The starting design is a 76-residue minibinder that lays a small β-sheet against the strands and loops of its target, an S1 motif domain-containing protein from Actinomycetes.

Target sequence: MSTWDEFVAGHAVGDVVTARVEKVVPFGALLTVDAGFPGLLPGAGALEVGTHVPVRIAEFDADAQRMRFATA

Starting design: SLKERVLRYLIRKYGNSDSEHHRETVRNYLNAPPSRRALPVHYDPDEGRVYAFLRVEVPGGPPRSLFRDFPVEALN

Structure prediction before any mutation:
Amino acid sequence: MSTWDEFVAGHAVGDVVTARVEKVVPFGALLTVDAGFPGLLPGAGALEVGTHVPVRIAEFDADAQRMRFATA
Amino acid sequence: SLKERVLRYLIRKYGNSDSEHHRETVRNYLNAPPSRRALPVHYDPDEGRVYAFLRVEVPGGPPRSLFRDFPVEALN
Repeated sequence: MSTWDEFVAGHAVGDVVTARVEKVVPFGALLTVDAGFPGLLPGAGALEVGTHVPVRIAEFDADAQRMRFATA
Repeated sequence: SLKERVLRYLIRKYGNSDSEHHRETVRNYLNAPPSRRALPVHYDPDEGRVYAFLRVEVPGGPPRSLFRDFPVEALN
């Protein structure tokens, strides 16, 4: 398991990563990357909890150790 | 309304945050016209949690956002 600093050092906005669907809310899906850090994929309503999907990193929120994703 | 309560909470918590990203995102949201900002909110009563996605379009740059989830009691 990597630290947030190690994860961010290895990634950039625009990178495609695989993330697991943790929860679906009306405005998107909550996902977790393999390193354990969460993010939101806005607008994703058809995903199944527990599945892994490719997503693109759109924004880092370093102070909360989370991300906003976009479709890959 | 729940959205109004959530907005006040986010301003209180993140408007003077140590994080420049948080402060600037809240400021940009408040200064933006309604057509360039949104705050979708979802309350999950089984979890007792609120999910909030504050977003704003910034002229000349990428959109900015704050995504947070918290116990509904935090709005008190």

All structures here, and every verdict on whether binding rises, falls or holds, are computed rather than measured.

The binder's Y51, F53 and F67 gather around target F27 and between them cover target V25, L30, L40 and P42. On one side, binder D44 and E47 form salt bridges with target K23. On the other, the binder's third strand makes backbone hydrogen bonds to target E59 and R66, while binder S19 and H22 reach toward target D61 and D63. This design is the first running best, and each mutant is built from the running best and compared with it.

In mutant Y51A, predicted binding to the target is greatly diminished. The tyrosine, on the binder's second strand, lies across target K23, V25, F27 and L30, whereas alanine only grazes F27. Binder F67 and D69 also lose their bonds to target R66, suggesting that the ring both covers a hydrophobic patch and helps seat the neighbouring strand.

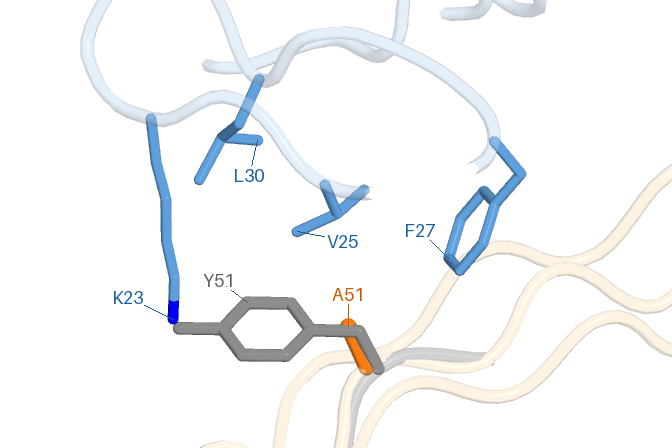
Y51A, with the old side chain in gray, the new one in orange, and target K23, V25, F27 and L30 in blue. Only one of the repeated predictions is pictured each time, with dashes for its possible hydrogen bonds; the text counts only contacts that most of the models share.

If the binder takes S65A and L66M, both on the third strand, it is expected to bind about as strongly. Alanine gives up the serine's hydrogen bonds to target E59 and R68, and methionine loses the leucine's marginal contact with target D61. Nearby backbone bonds to target R66 and R68 also go, so this polar edge appears to tolerate some loosening.

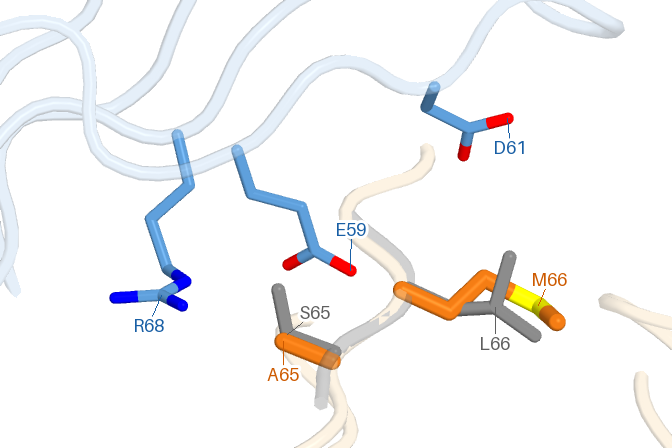
S65A and L66M beside target E59, D61 and R68.

The predicted change in binding for F53L is a decrease. From the second strand, phenylalanine rests against target F27, L40, P42 and R68. Leucine keeps the hydrophobic partners but no longer reaches the arginine, and binder F67 loses its backbone bond to target R66. A broad, flat ring probably fills this site better than a branched side chain.

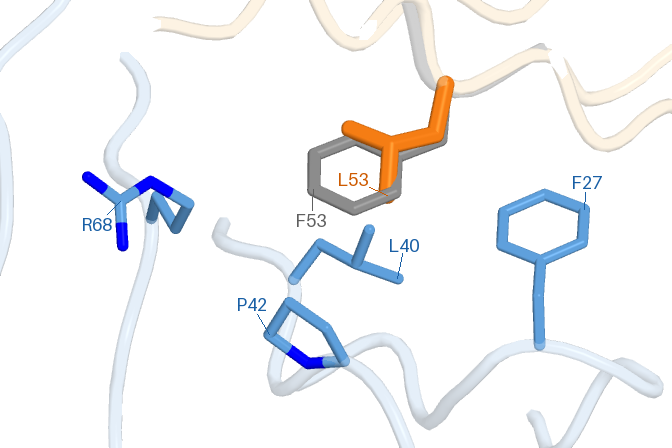
F53L with target F27, L40, P42 and R68.

After V41Y and F53L, the binder shows a computed loss in affinity relative to the running best. Position 41, on the first strand, only brushes target F27 as either valine or tyrosine. L53 meets target F27 and L40 but misses P42 and R68, and the ring added at 41 does not appear to make up for the one removed.

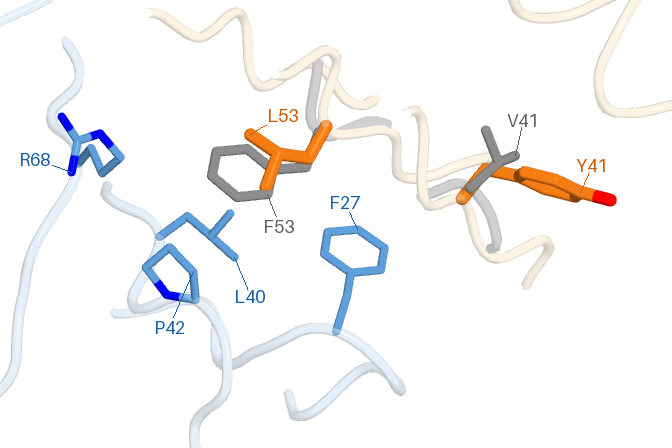
F53L and V41Y near target F27, L40, P42 and R68.

Relative to the running best, S65A alone leaves the modelled association essentially unaltered. The third-strand serine's hydrogen bonds to target E59 and R68 disappear, as does the backbone bond from binder P63 to target R68. Polar groups can bond to water instead, which may be why these contacts bring little net benefit.

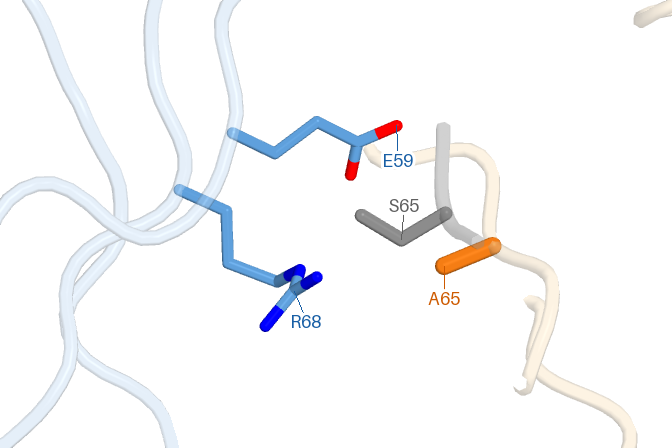
S65A opposite target E59 and R68.

With N28R and P40Y, predicted binding goes up. Position 28, on the second helix, has no lasting contact with the target before or after. On the first strand, tyrosine takes over from proline against target F27, and binder H21 newly settles against target D61. An aromatic ring may suit F27 better, and arginine may complement the target's overall negative charge, but neither substitution can be credited alone. Both are carried forward in the new running best.

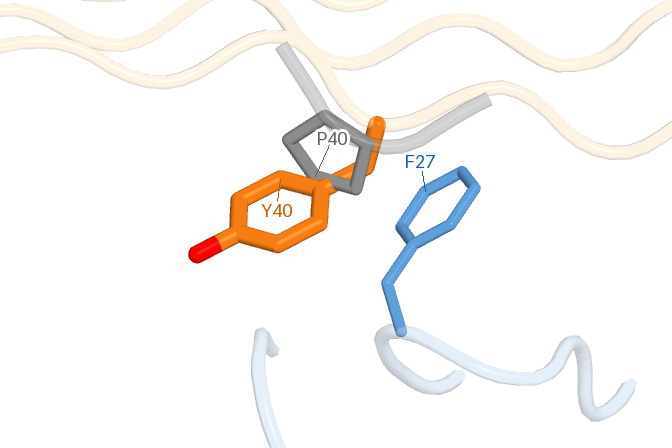
P40Y next to target F27.

In mutant P63D, predicted binding is preserved. This binder loop residue makes a backbone hydrogen bond to target R68 as either proline or aspartate. The new carboxylate forms no salt bridge, so the side chain seems to matter little.

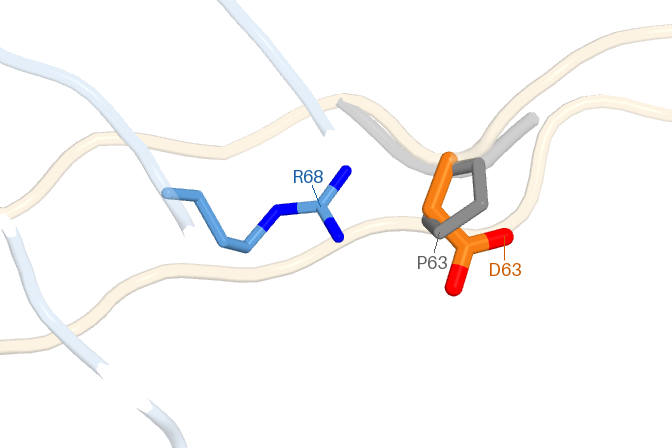
Binder P63D with target R68.

Given E20P and A74E, the binder is expected to hold the target about as strongly. Neither position 20, on the second helix, nor position 74, in a loop, engages the target before or after. Binder H21 loses its contacts with target E59 and D61, apparently at little cost.

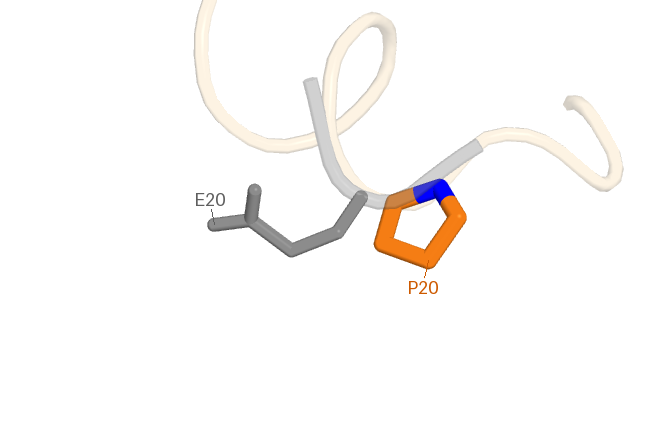
E20P, with no target residue close enough to be drawn.

For F53L, now made in the design carrying R28 and Y40, the computed change in binding is a large decrease. Leucine reaches target F27 and L40 but leaves P42 and R68, and binder Y51 slips off target F27. The earlier gain does not make the ring dispensable, and removing it may unsettle the aromatic cluster as a whole.

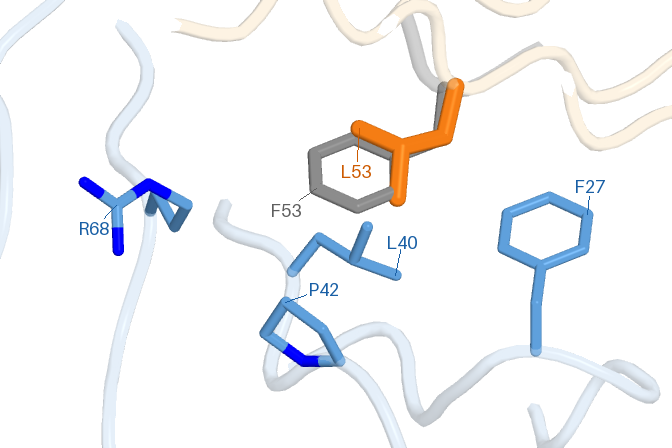
F53L among target F27, L40, P42 and R68.

After H42F, the binder shows predicted parity in affinity with the running best. Either ring at this first-strand position lies against target V25 and P26. The contact probably depends on a flat shape more than on histidine's polar nitrogens, and extra hydrophobicity brings no clear reward.

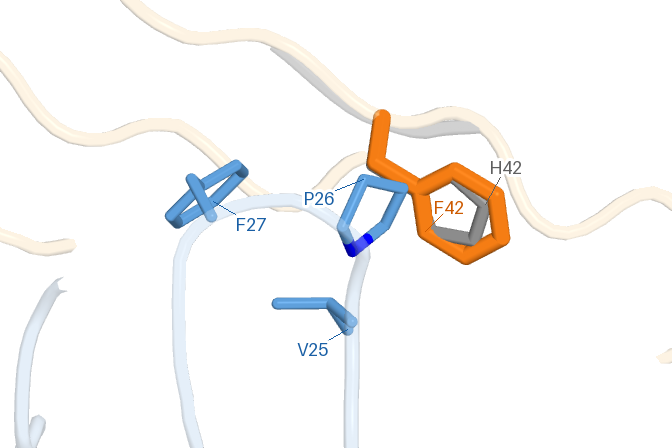
H42F alongside target V25, P26 and F27.

Relative to the running best, D44W weakens the modelled association. The first-strand aspartate forms a salt bridge with target K23, while tryptophan leans on K23 and V25 without offering a charge. The added nonpolar contact seems a poor trade for the ion pair.

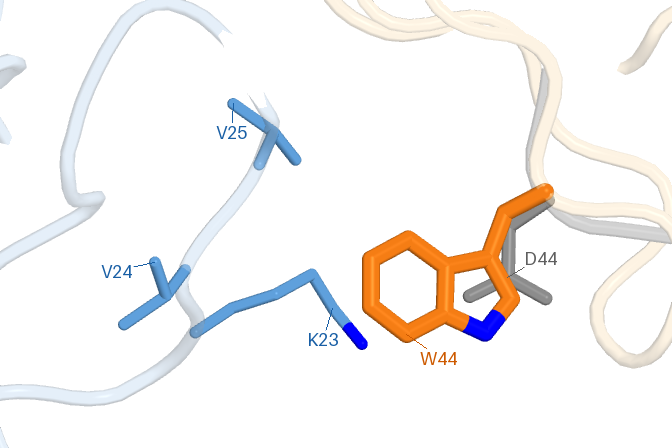
D44W facing target K23, V24 and V25.

With Y51N, predicted binding goes down. Asparagine only skims target K23, V25, F27 and L30, all of which the tyrosine covers, and binder D69 loses its salt bridge with target R66. As with alanine, the likely trouble is a side chain too small to span this largely nonpolar surface.

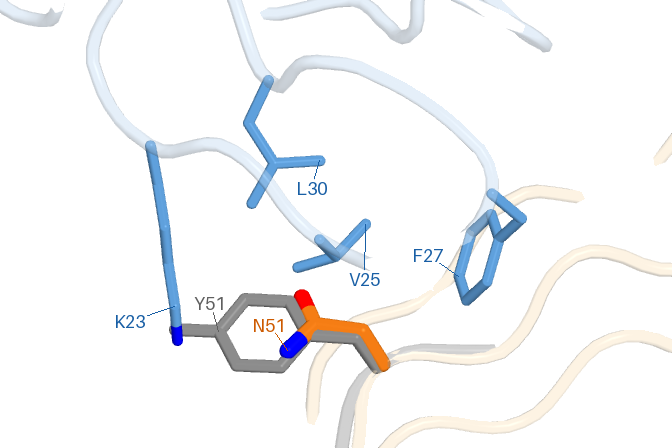
Y51N with target K23, V25, F27 and L30.

In mutant H22Y, computed binding is preserved. On the second helix, tyrosine keeps the histidine's hydrogen bond to target D61, presses against target D61 and D63, and bonds to the backbone of target A64. Meanwhile, binder S19 and H21 lose their contacts with the same acidic stretch, so gains and losses may cancel. A residue that touches more of the target does not necessarily improve the design.

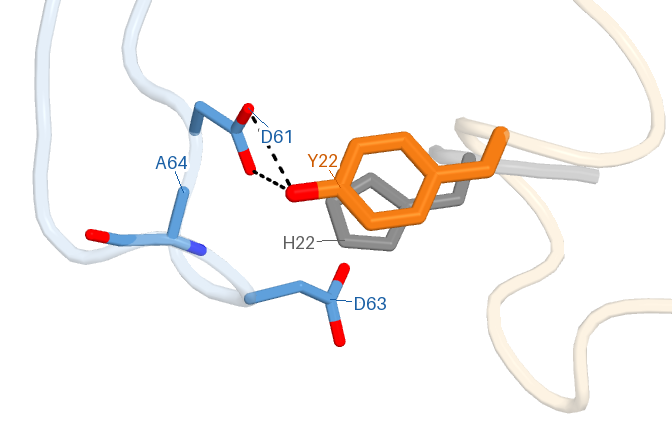
H22Y near target D61, D63 and A64.

If the binder takes D44W and E47M, it is expected to bind much less strongly. Tryptophan contacts target K23 and V25, and methionine, in the adjoining loop, lies along K23, but the lysine is left without a salt bridge from either position. The loss exceeds that of D44W alone, suggesting that charge pairing matters more here than simply covering the lysine.

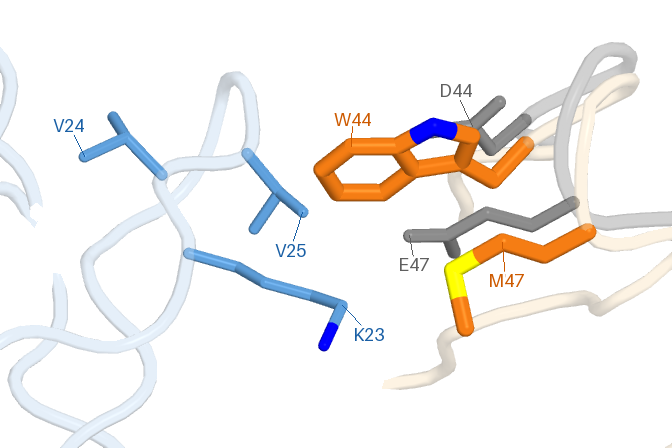
D44W and E47M around target K23, V24 and V25.

The predicted change in binding for E20P and R55V is essentially none. Proline on the second helix makes only glancing contact with target D63, and position 55, on the second strand, has no stable partner on the target either way. Binder H21 loses touch with target E59, again without evident penalty.

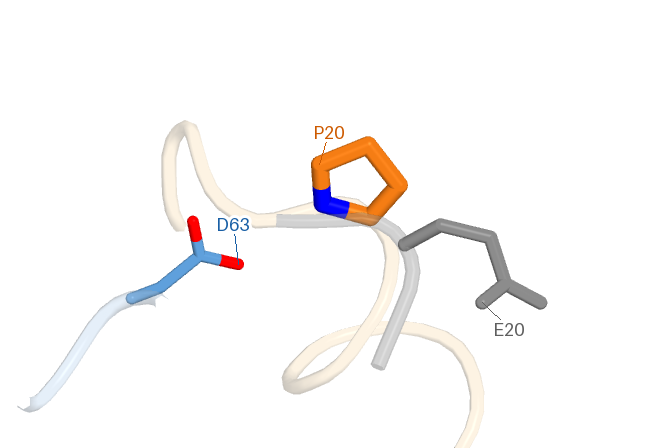
E20P close to target D63.

After D44E and F53A, the binder shows a modelled loss in affinity relative to the running best. Glutamate retains the salt bridge with target K23 and also rests against it, whereas A53 keeps target F27 but abandons L40, P42 and R68. The missing ring is the likelier cause, given the leucine mutants, although this pair does not separate the two effects. The contacts leave unclear why the loss is milder than for F53L on the same running best.

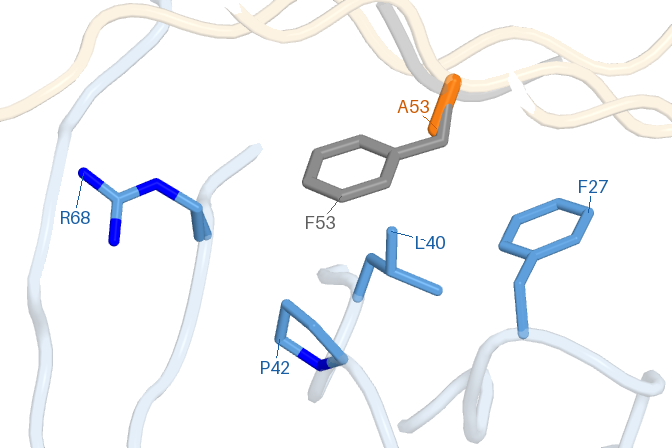
F53A with target F27, L40, P42 and R68.

Relative to the running best, F53N with R64W greatly weakens the predicted association. Asparagine puts a polar amide against target F27 and L40 and falls short of P42 and R68. On the third strand, tryptophan loses the arginine's faint contact with target E59. Binder R55 also ends up near the like-charged target R68, so poorer packing and repulsion may both contribute.

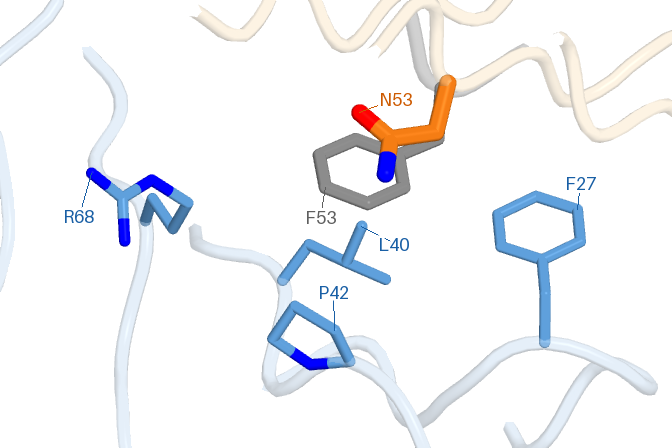
F53N beside target F27, L40, P42 and R68.

With F53Y, predicted binding stays put. Tyrosine maintains the phenylalanine's contacts with target F27, L40, P42 and R68, and its hydroxyl adds no evident benefit. Set beside leucine, alanine and asparagine, this supports the inference that position 53 needs an aromatic ring. The running best keeps F53.

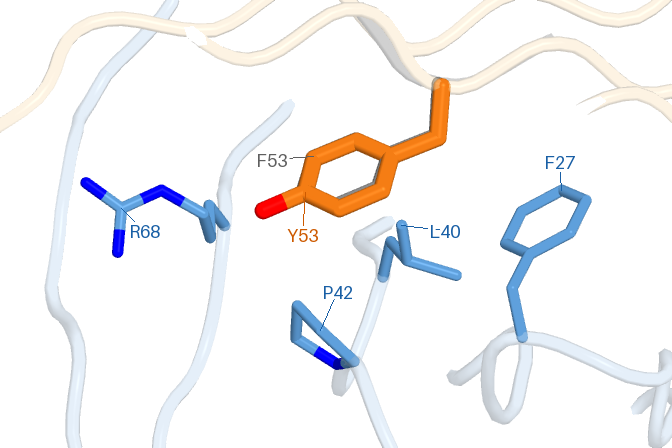
F53Y against target F27, L40, P42 and R68.

In mutant H22A, predicted binding is greatly enhanced. Alanine drops the hydrogen bond to target D61 and makes no persistent contact of its own. Binder R68, however, gains a salt bridge with target D63 and no longer sits close to the positive target R66. A small residue on the helix may give that arginine room for a better placement, which neither histidine nor tyrosine allows. This mutant becomes the running best.

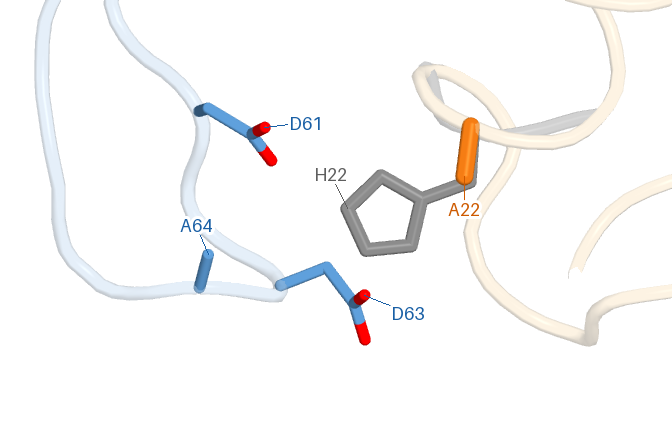
H22A with target D61, D63 and A64.

The best design overall carries H22A, N28R and P40Y. It is predicted to bind far better than the starting design, and its interface is modelled with confidence.

Final design: SLKERVLRYLIRKYGNSDSEHARETVRRYLNAPPSRRALYVHYDPDEGRVYAFLRVEVPGGPPRSLFRDFPVEALN

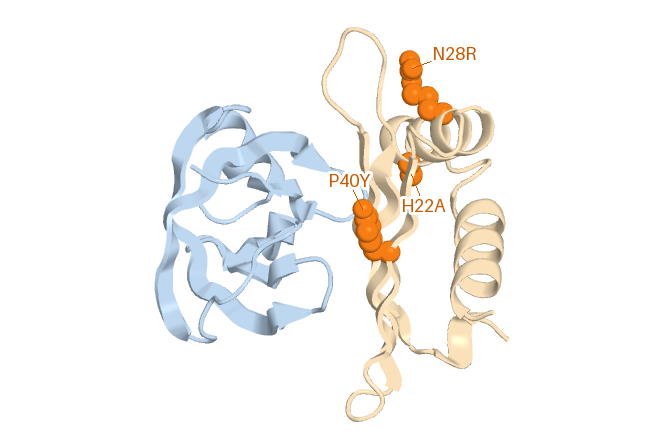
The whole final complex, with the target in pale blue, the binder in pale orange, and side chains that differ from the start as orange spheres.

For this target, the predictions favor an aromatic cluster around target F27. Binder Y51 covers the side toward target K23 and L30, and phenylalanine or tyrosine at 53 extends across target L40, P42 and R68. Smaller, nonaromatic residues at either position are best avoided. Binder F67 shares this patch, though it is untested, and position 42 accepts histidine or phenylalanine. Tyrosine at 40 is favored in combination with arginine at 28.

Around that cluster, the predictions favor matched charges. Binder positions 44 and 47 do best with acidic side chains facing target K23, and hydrophobic replacements fare poorly even when they touch it. On the other flank, the best model pairs binder R68 with target D61 and D63, and binder D69 with target R66, with alanine preferred over a bulky ring at binder position 22. The substitutions tried at binder positions 63 and 65 make little difference, so the aromatic packing and salt bridges take priority over keeping every hydrogen bond along the edge.